# A helical minibinder against a bacterial DUF3052 protein

The starting design is a 94-residue helical minibinder that lies across strands and neighbouring loops of its target, a bacterial DUF3052 domain-containing protein.

Target: MTTTFKKLNYKDQKEICIINHPAEFNDEVEAMKGTTDIKTDPGKCEEIDFVLVFVKSIAEVDAVVPDIDKKLKGDGIVWFAYPKGTSKKYKVNINRDNGWQSLGKYGYEGVRAVAIDEDWSALRFRRVTFIKKMTRSFAMSDEGKNKARKS

Starting binder: SRRLREAIRYLRRVADAVGDDFPFEEMKEILIAAARGEPLPVDLLDLLNPEELAILLFAVRRIGKARRFERVVVSRMSPEDRREFYEHVRRRLQ

Structure prediction before any mutation:
């Protein structure tokens, strides 16, 4: 298992979906083939425990969200990878804070961000029903602890 | 030790506030290695984002190892990650 998929919280899923990955991610895909079954054709991803989808526009986000929501099993792992603002290769209007309205409408919240490489970040989304705590800021958690939502 | 237990408790409070997505076990293992004066496990450090590394710095500070920890993690950061790390550190000092 690669460092990238450790960051993405890959554990032991027998199948993962990797949708629309760029050519520079091919080595990561090849390195994972000995660990898990990989589907890159969205039509062959029928029940999703783990999906990583690469997007470069709000339209691409909007297009994939309904199908992912339909196929996602429970609290399955969902990552949306998008170009960094500092990328010299990709310039897009999606960032950590913008472009995710479709996910919000389907009841998802962004919960963790990681860097994949120099050009790509990934943001994990979870169904709100599985998020047991919602906090203002964990940087101020000591004084705000009693105000934090409890599960 | 008492300081280590207090630092682990600090990380636990943050984990409770953030929820299941917070990498508590990875951070705890790094914290224990720092407390023992062992080489920091770089494979675990590489799993943390700059904000999480900033939180861990404050936990490591409670055991008196902040300068060593900061030197190690900053040396492995890209310029972009370094800027983000120090932004999060600065916010926590305010």
């Amino acid at each position: 298992m690669t460092t990238t998929f450790k960051k993405l919280n890959y554990k032991d899923q027998k199948e993962i979906c990797i949708i629309n990955h760029p050519a520079e991610f091919n080595d990561e895909v090849e390195a994972m083939k000995g660990t898990t079954d990989i589907k890159t054709d969205p039509g062959k991803c029928e029940e999703i425990d783990f999906v990583l989808v690469f997007v470069k526009s709000i339209a691409e986000v909007d297009a994939v969200v309904p199908d992912i929501d339909k196929k996602l099993k429970g609290d399955g792992i969902v990552w949306f990878a998008y170009p960094k603002g500092t990328s010299k290769k990709y310039k897009v209007n999606i960032n950590r804070d913008n472009g995710w309205q479709s996910l919000g409408k389907y009841g998802y919240e962004g919960v963790r961000a990681v860097a994949i490489d120099e050009d790509w970040s990934a943001l994990r989304f979870r169904r709100v029903t599985f998020i047991k705590k919602m906090t203002r800021s964990f940087a101020m958690s000591d004084e705000g602890k009693n105000k934090a939502r409890k599960s | 030790s008492r300081r280590l237990r207090e630092a682990i408790r600090y990380l636990r409070r943050v984990a409770d506030a953030v929820g299941d997505d917070f990498p508590f076990e990875e951070m705890k293992e790094i914290l224990i290695a720092a407390a023992r004066g062992e080489p920091l496990p770089v494979d675990l450090l590489d799993l943390l984002n700059p904000e999480e590394l900033a939180i861990l710095l404050f936990a490591v500070r409670r055991i008196g190892k902040a300068r060593r920890f900061e030197r190690v993690v900053v040396s492995r950061m890209s310029p972009e990650d370094r800027r983000e790390f120090y932004e999060h550190v600065r916010r926590r000092l305010q």

All structures and changes in binding described here come from computation, not experiment.

The binder presents acidic side chains to a largely basic surface. Its Asp20 and Asp21 pair with target Arg126, and Asp21 also reaches Arg124. Binder Glu52 pairs with Arg112, Asp16 with Lys133, and Glu80 with Lys84. Binder Leu47 rests against target Lys6 and Lys7, while Asn49 hydrogen-bonds to the backbone of target Ala113. Each variant is made from the parent, the best design so far.

## The loop leading into helix 6, and the helix itself

The first variant changes serine 78 to phenylalanine in the loop, with proline 79 to serine and arginine 92 to tyrosine in helix 6. None of the old residues has a lasting target contact. Predicted affinity rises, and this becomes the parent. In a shifted pose, Phe78 lies against target Ala115, Asp117 and Glu118, Ser79 grazes Thr86, and Tyr92 meets Met140. Binder Glu80 gains hydrogen bonds to the backbone of target Gly85 and Thr86, and binder Asp81 pairs with Lys84. The new aromatic packing plausibly helps, though the replacements are not separated here.

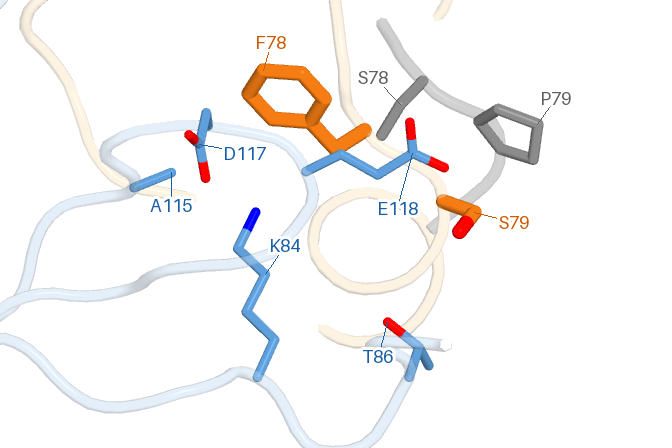
Serine 78 to phenylalanine and proline 79 to serine, with old side chains gray, new ones orange, and target Lys84, Thr86, Ala115, Asp117 and Glu118 blue. Dashes in these pictures mark polar contacts in a single prediction; a bond that most other predictions lack is treated as absent in the text.

Phenylalanine 78 to leucine replaces the ring lying on target Ala115, Asp117 and Glu118. The variant is predicted to bind worse. Leucine only brushes target Lys84, the pose shifts, and the new bonds from binder Glu80 and Asp81 disappear. Hydrophobicity alone seems insufficient, and the broad ring probably helps seat this whole segment.

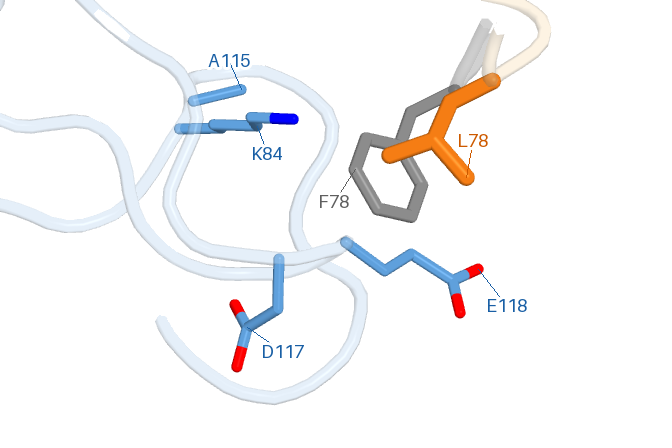
Phenylalanine 78 to leucine, beside target Lys84, Ala115, Asp117 and Glu118.

In helix 6, arginine 83 to lysine comes with arginine 91 to leucine. Arg83 grazes target Thr86, and Arg91 has no regular partner. The pair is predicted to be neutral, so the parent stays. Lys83 loses the light contact and Leu91 gains one with target Lys145, suggesting that both positions are peripheral.

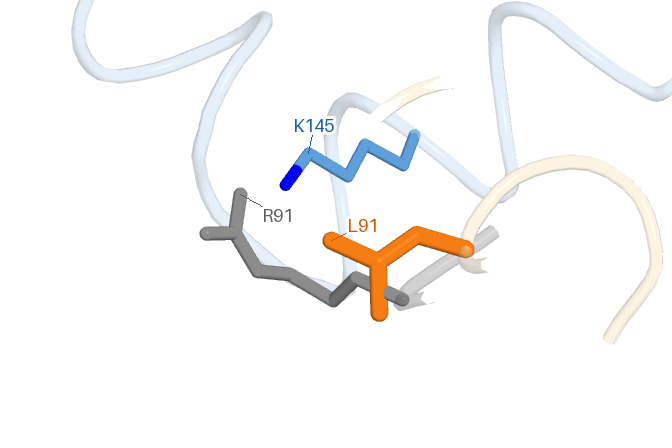
Arginine 91 to leucine, near target Lys145.

## The acidic loop and helices 1 and 3

Aspartate 21 to leucine changes a loop residue that sits against target Val111 and forms salt bridges with Arg124 and Arg126. Predicted affinity falls sharply, and the binder cannot be placed reliably. Leucine has a similar branched shape but no charge, so losing the arginine pairing is the likely cause.

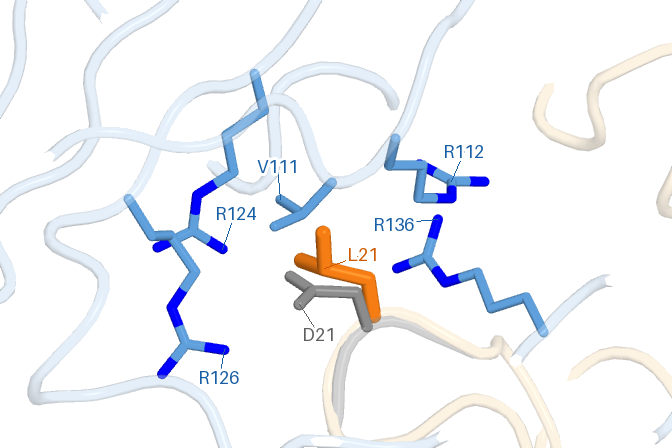
Aspartate 21 to leucine, overlaid on the parent's pose, with target Val111, Arg112, Arg124, Arg126 and Arg136.

The next variant combines arginine 13 to glutamine and alanine 17 to glutamate in helix 1 with leucine 47 to glutamate in helix 3. Arg13 pairs with target Glu143, and Ala17 skims Met134, Thr135 and Ala139. Leu47 rests on target Lys6 and Lys7, its backbone bonded to Arg112. This combination is predicted to bind far worse, and no dependable pose emerges. Glutamate might look suited to lysines, but leucine probably serves by covering their aliphatic stems. Either of the other replacements could also be responsible.

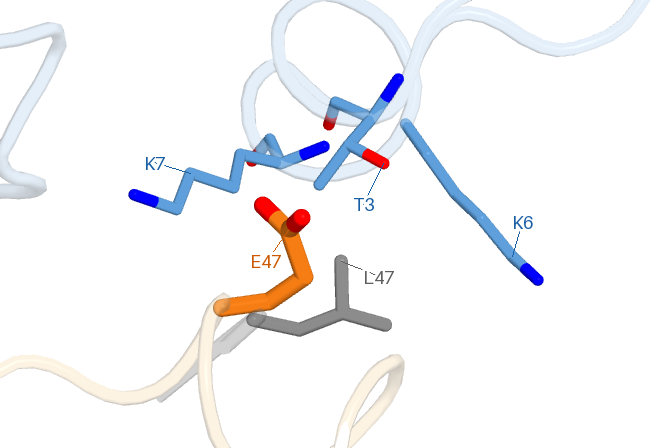
Leucine 47 to glutamate, overlaid on the parent's pose, with target Thr3, Lys6 and Lys7.

## Helices 5 and 6 and their surroundings

Valine 73 to alanine trims a helix 5 residue with no persistent target contact. The replacement is predicted to be beneficial and is carried forward. Alanine makes no contact either, so the interface offers no direct explanation, although the pose shifts.

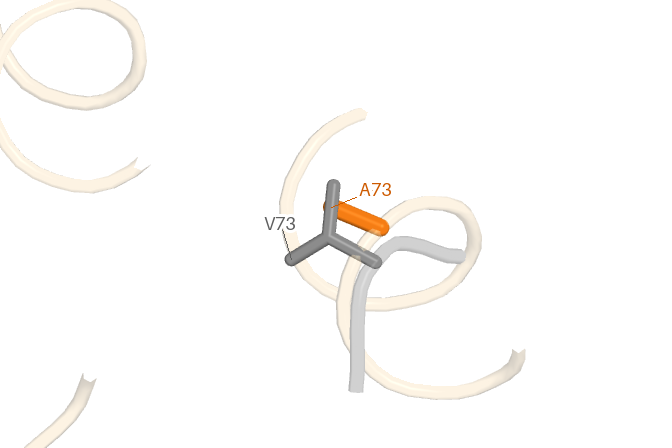
Valine 73 to alanine, with no target residue close enough to show.

Leucine 45 to isoleucine, phenylalanine 78 to aspartate and arginine 91 to glutamate come together. Leu45, in helix 3, is off the interface, Phe78 lies on target Asp117 and Glu118, and Arg91 now grazes Ala139. There is a large fall in predicted affinity. Asp78 only brushes target Lys84, and the other new residues have no partners. The shifted binder gains bonds to target Arg112 and Glu143, but its Leu47 leaves Lys6 and its Asp81 leaves Lys84. A carboxylate is probably a poor substitute for a ring beside two target acids.

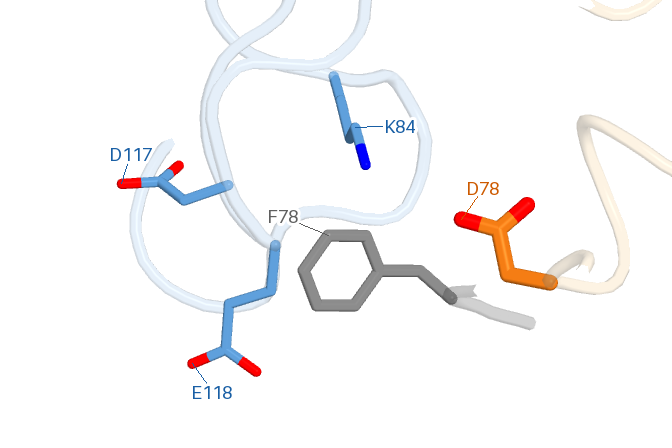
Phenylalanine 78 to aspartate, with target Lys84, Asp117 and Glu118.

Another variant changes arginine 13 to tyrosine, glutamate 51 to tyrosine and glutamate 80 to asparagine. In this parent Arg13 is unengaged, Glu51 in helix 4 pairs with target Arg96, and Glu80 grips the target loop from Lys84 to Thr86. The set is predicted to be strongly deleterious. Tyr13 meets target Phe138 and Lys147 and hydrogen-bonds to Glu143, while Tyr51 finds Met140. Asn80, however, holds nothing, and binder Asp81 loses its salt bridge as the pose moves. The added packing apparently cannot repay the lost polar interactions.

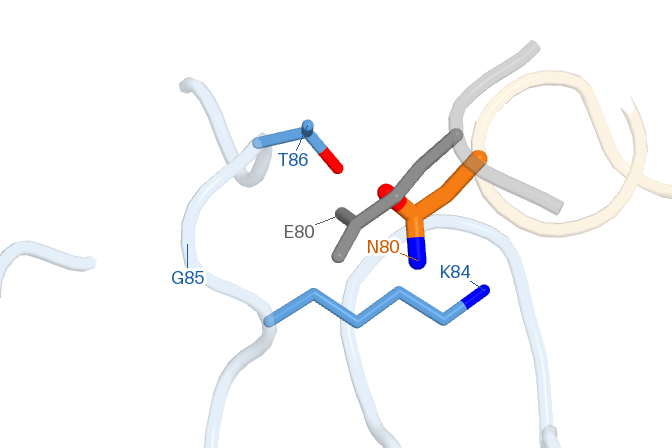
Glutamate 80 to asparagine, beside target Lys84, Gly85 and Thr86.

Tyrosine 92 to arginine restores the starting residue where the ring now only skims target Ala139. Predicted affinity is essentially unchanged, and the parent keeps tyrosine. The pose shifts and Arg92 finds no partner. Tyrosine therefore seems dispensable here, which fits a larger role for Phe78 in the earlier gain.

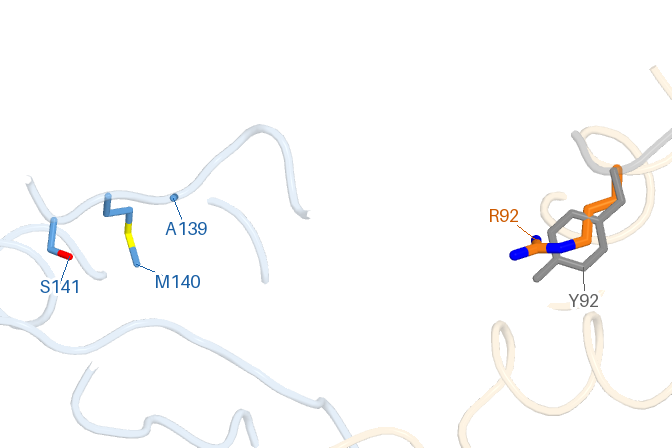
Tyrosine 92 to arginine, near target Ala139, Met140 and Ser141.

Lysine 28 to leucine in helix 2 and histidine 88 to leucine in helix 6 alter two residues without stable target contacts. The variant is predicted to bind better and becomes the parent. Leu28 remains off the interface, while Leu88 lightly meets target Met140. With a shift in pose, binder Phe58 also settles on Met140, and Tyr92 on target Ser141. A more nonpolar setting for the methionine may help, but neither replacement can be credited alone.

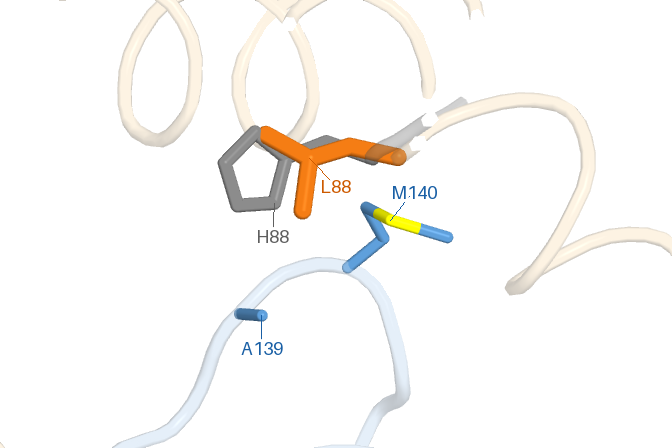
Histidine 88 to leucine, near target Ala139 and Met140.

## Helix 4 and the flank of helix 6

Alanine 54 to phenylalanine and phenylalanine 58 to isoleucine, both in helix 4, accompany glutamate 87 to arginine in helix 6. Ala54 grazes target Met140, Phe58 rests on it, and Glu87 is unengaged. Predicted affinity drops steeply. Phe54 brushes target Met140 and Gly144, Ile58 meets Glu143, Gly144 and Lys147, and Arg87 approaches the like-charged Arg96. The shifted pose pairs binder Glu80 with Lys7, but brings binder Asp20 near target Asp75 and pulls Phe78 off Ala115, Ile116 and Asp117. Repulsion and lost ring packing could both contribute.

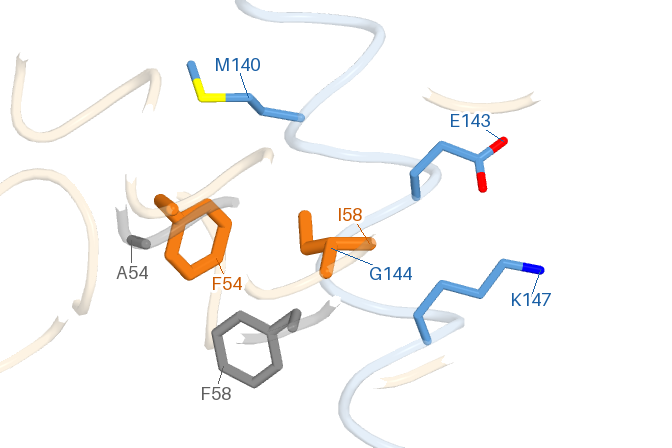
Phenylalanine 58 to isoleucine and alanine 54 to phenylalanine, with target Met140, Glu143, Gly144 and Lys147.

Glutamate 87 to arginine is then paired with glutamate 29 to lysine in helix 2. Neither glutamate engages the target. The result is predicted to be neutral and is not retained. The new residues also lack partners, and binder Tyr92 loses target Ser141. Arg87 thus appears tolerable in some combinations.

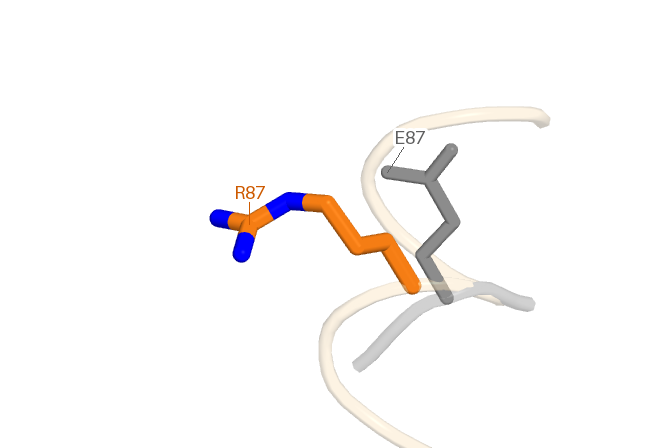
Glutamate 87 to arginine, with no target residue within drawing range.

Leucine 53 to arginine in helix 4 joins glutamate 87 to arginine and arginine 91 to glutamate, all at positions without lasting target contacts. This variant is predicted to bind worse. It adopts a different pose, yet none of the new side chains engages the target. Their contacts do not explain the loss, though arginine at 53 might disturb the binder's own packing.

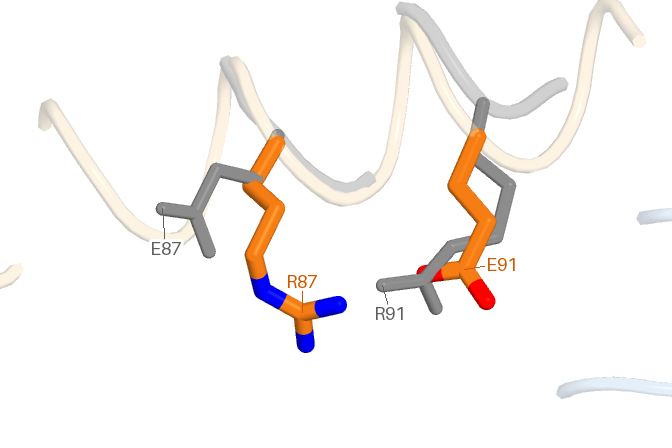
Arginine 91 to glutamate and glutamate 87 to arginine, with the parent overlaid on the new pose and no target residue near enough to show.

Glutamate 52 to glutamine, isoleucine 55 to glutamate and tyrosine 92 to asparagine are tried together. Glu52 pairs with target Arg112, Ile55 skims Phe138 and Met140, and Tyr92 lies against Met140 and Ser141. The predicted effect is severely deleterious, with no trustworthy placement of the binder. Removing a salt bridge while making the surroundings of Met140 more polar is a plausible cause, but the shares cannot be separated.

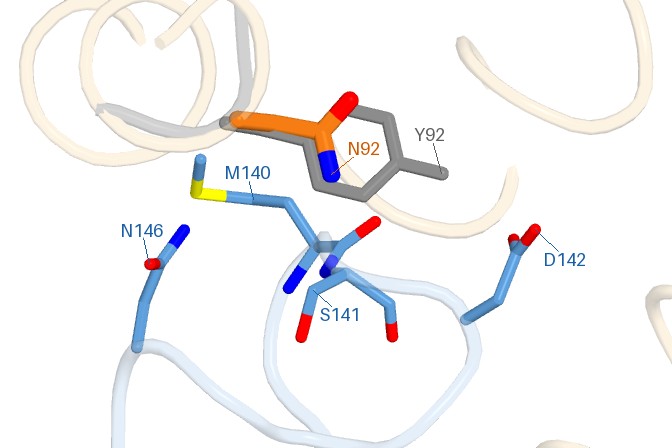
Tyrosine 92 to asparagine, overlaid on the parent's pose, with target Met140, Ser141, Asp142 and Asn146.

Alanine 54 to phenylalanine and phenylalanine 58 to isoleucine return, now with glutamate 70 to arginine in helix 5. Ala54 and Phe58 border target Met140, while Glu70 has no partner. Predicted affinity rises, and all three replacements are kept. Only Ile58 reaches the target, lightly at Glu143, and binder Tyr92 loses Ser141, so the contacts leave the gain unexplained. The same helix 4 pair fares very differently with Arg87 and with Arg70, which warns against judging a replacement from one combination.

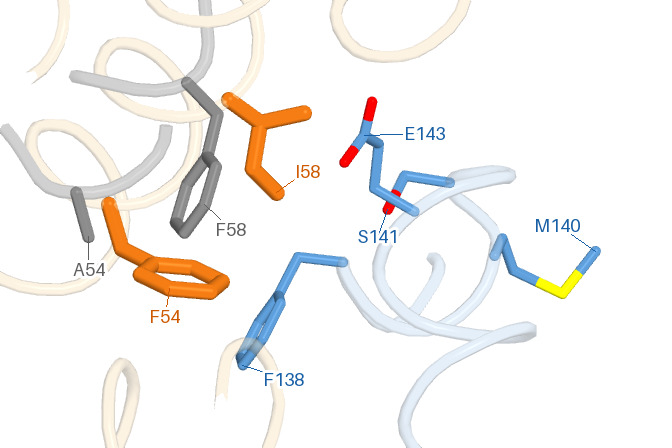
Phenylalanine 58 to isoleucine and alanine 54 to phenylalanine, with target Phe138, Met140, Ser141 and Glu143.

## The acidic loop with helices 1 and 6

Arginine 13 to glutamate, aspartate 21 to valine and leucine 88 to phenylalanine make up the next variant. Of the old residues, only Asp21 engages the target in this parent, at Val111, Arg124 and Arg126. The variant is predicted to bind much worse. Val21 keeps Val111 but neither arginine, Phe88 meets target Met140, and Glu13 has no partner. The pose shifts, and binder Glu51 loses Arg96. Together with the earlier leucine replacement, this points to a need for negative charge at 21.

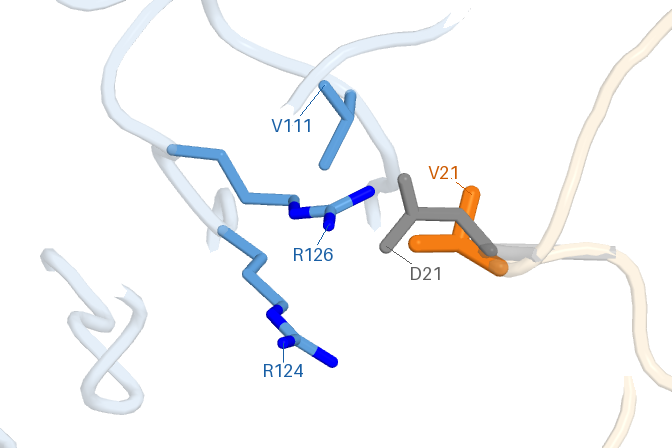
Aspartate 21 to valine, with target Val111, Arg124 and Arg126.

## The whole interface

The best design carries Leu28, Phe54, Ile58, Arg70, Ala73, Phe78, Ser79, Leu88 and Tyr92. It is predicted to bind far better than the start, with a confidently modelled interface.

Final binder: SRRLREAIRYLRRVADAVGDDFPFEEMLEILIAAARGEPLPVDLLDLLNPEELFILLIAVRRIGKARRFRRVAVSRMFSEDRREFYELVRRYLQ

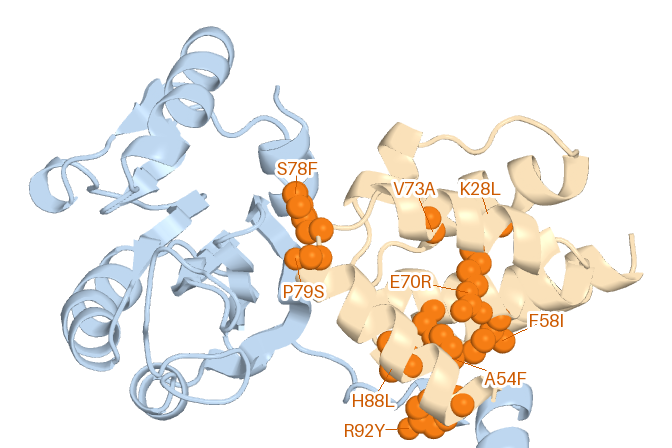
The final complex, with the target pale blue, the binder pale orange and side chains that differ from the start as orange spheres.

The predictions favor a binder that meets this target's basic residues with well-placed carboxylates. Asp21, between target Arg124 and Arg126, has the clearest support. In the final model, binder Asp20 also pairs with Arg126, Glu52 with Arg112, and Glu51 and Glu84 with Arg96, while Glu80 holds target Lys84 and Thr86.

They also favor an aromatic ring at 78, lying along target Ala115 to Glu118, with binder Ser79 hydrogen-bonding to Glu118. Nonpolar Leu47 against target Lys6 and Lys7 looks worth keeping, though it is never changed alone. Leucine or aspartate at 78, nonpolar residues at 21, and trading interface acids for extra packing are best avoided. Some predicted gains involve residues away from the target, so those positions deserve attention too.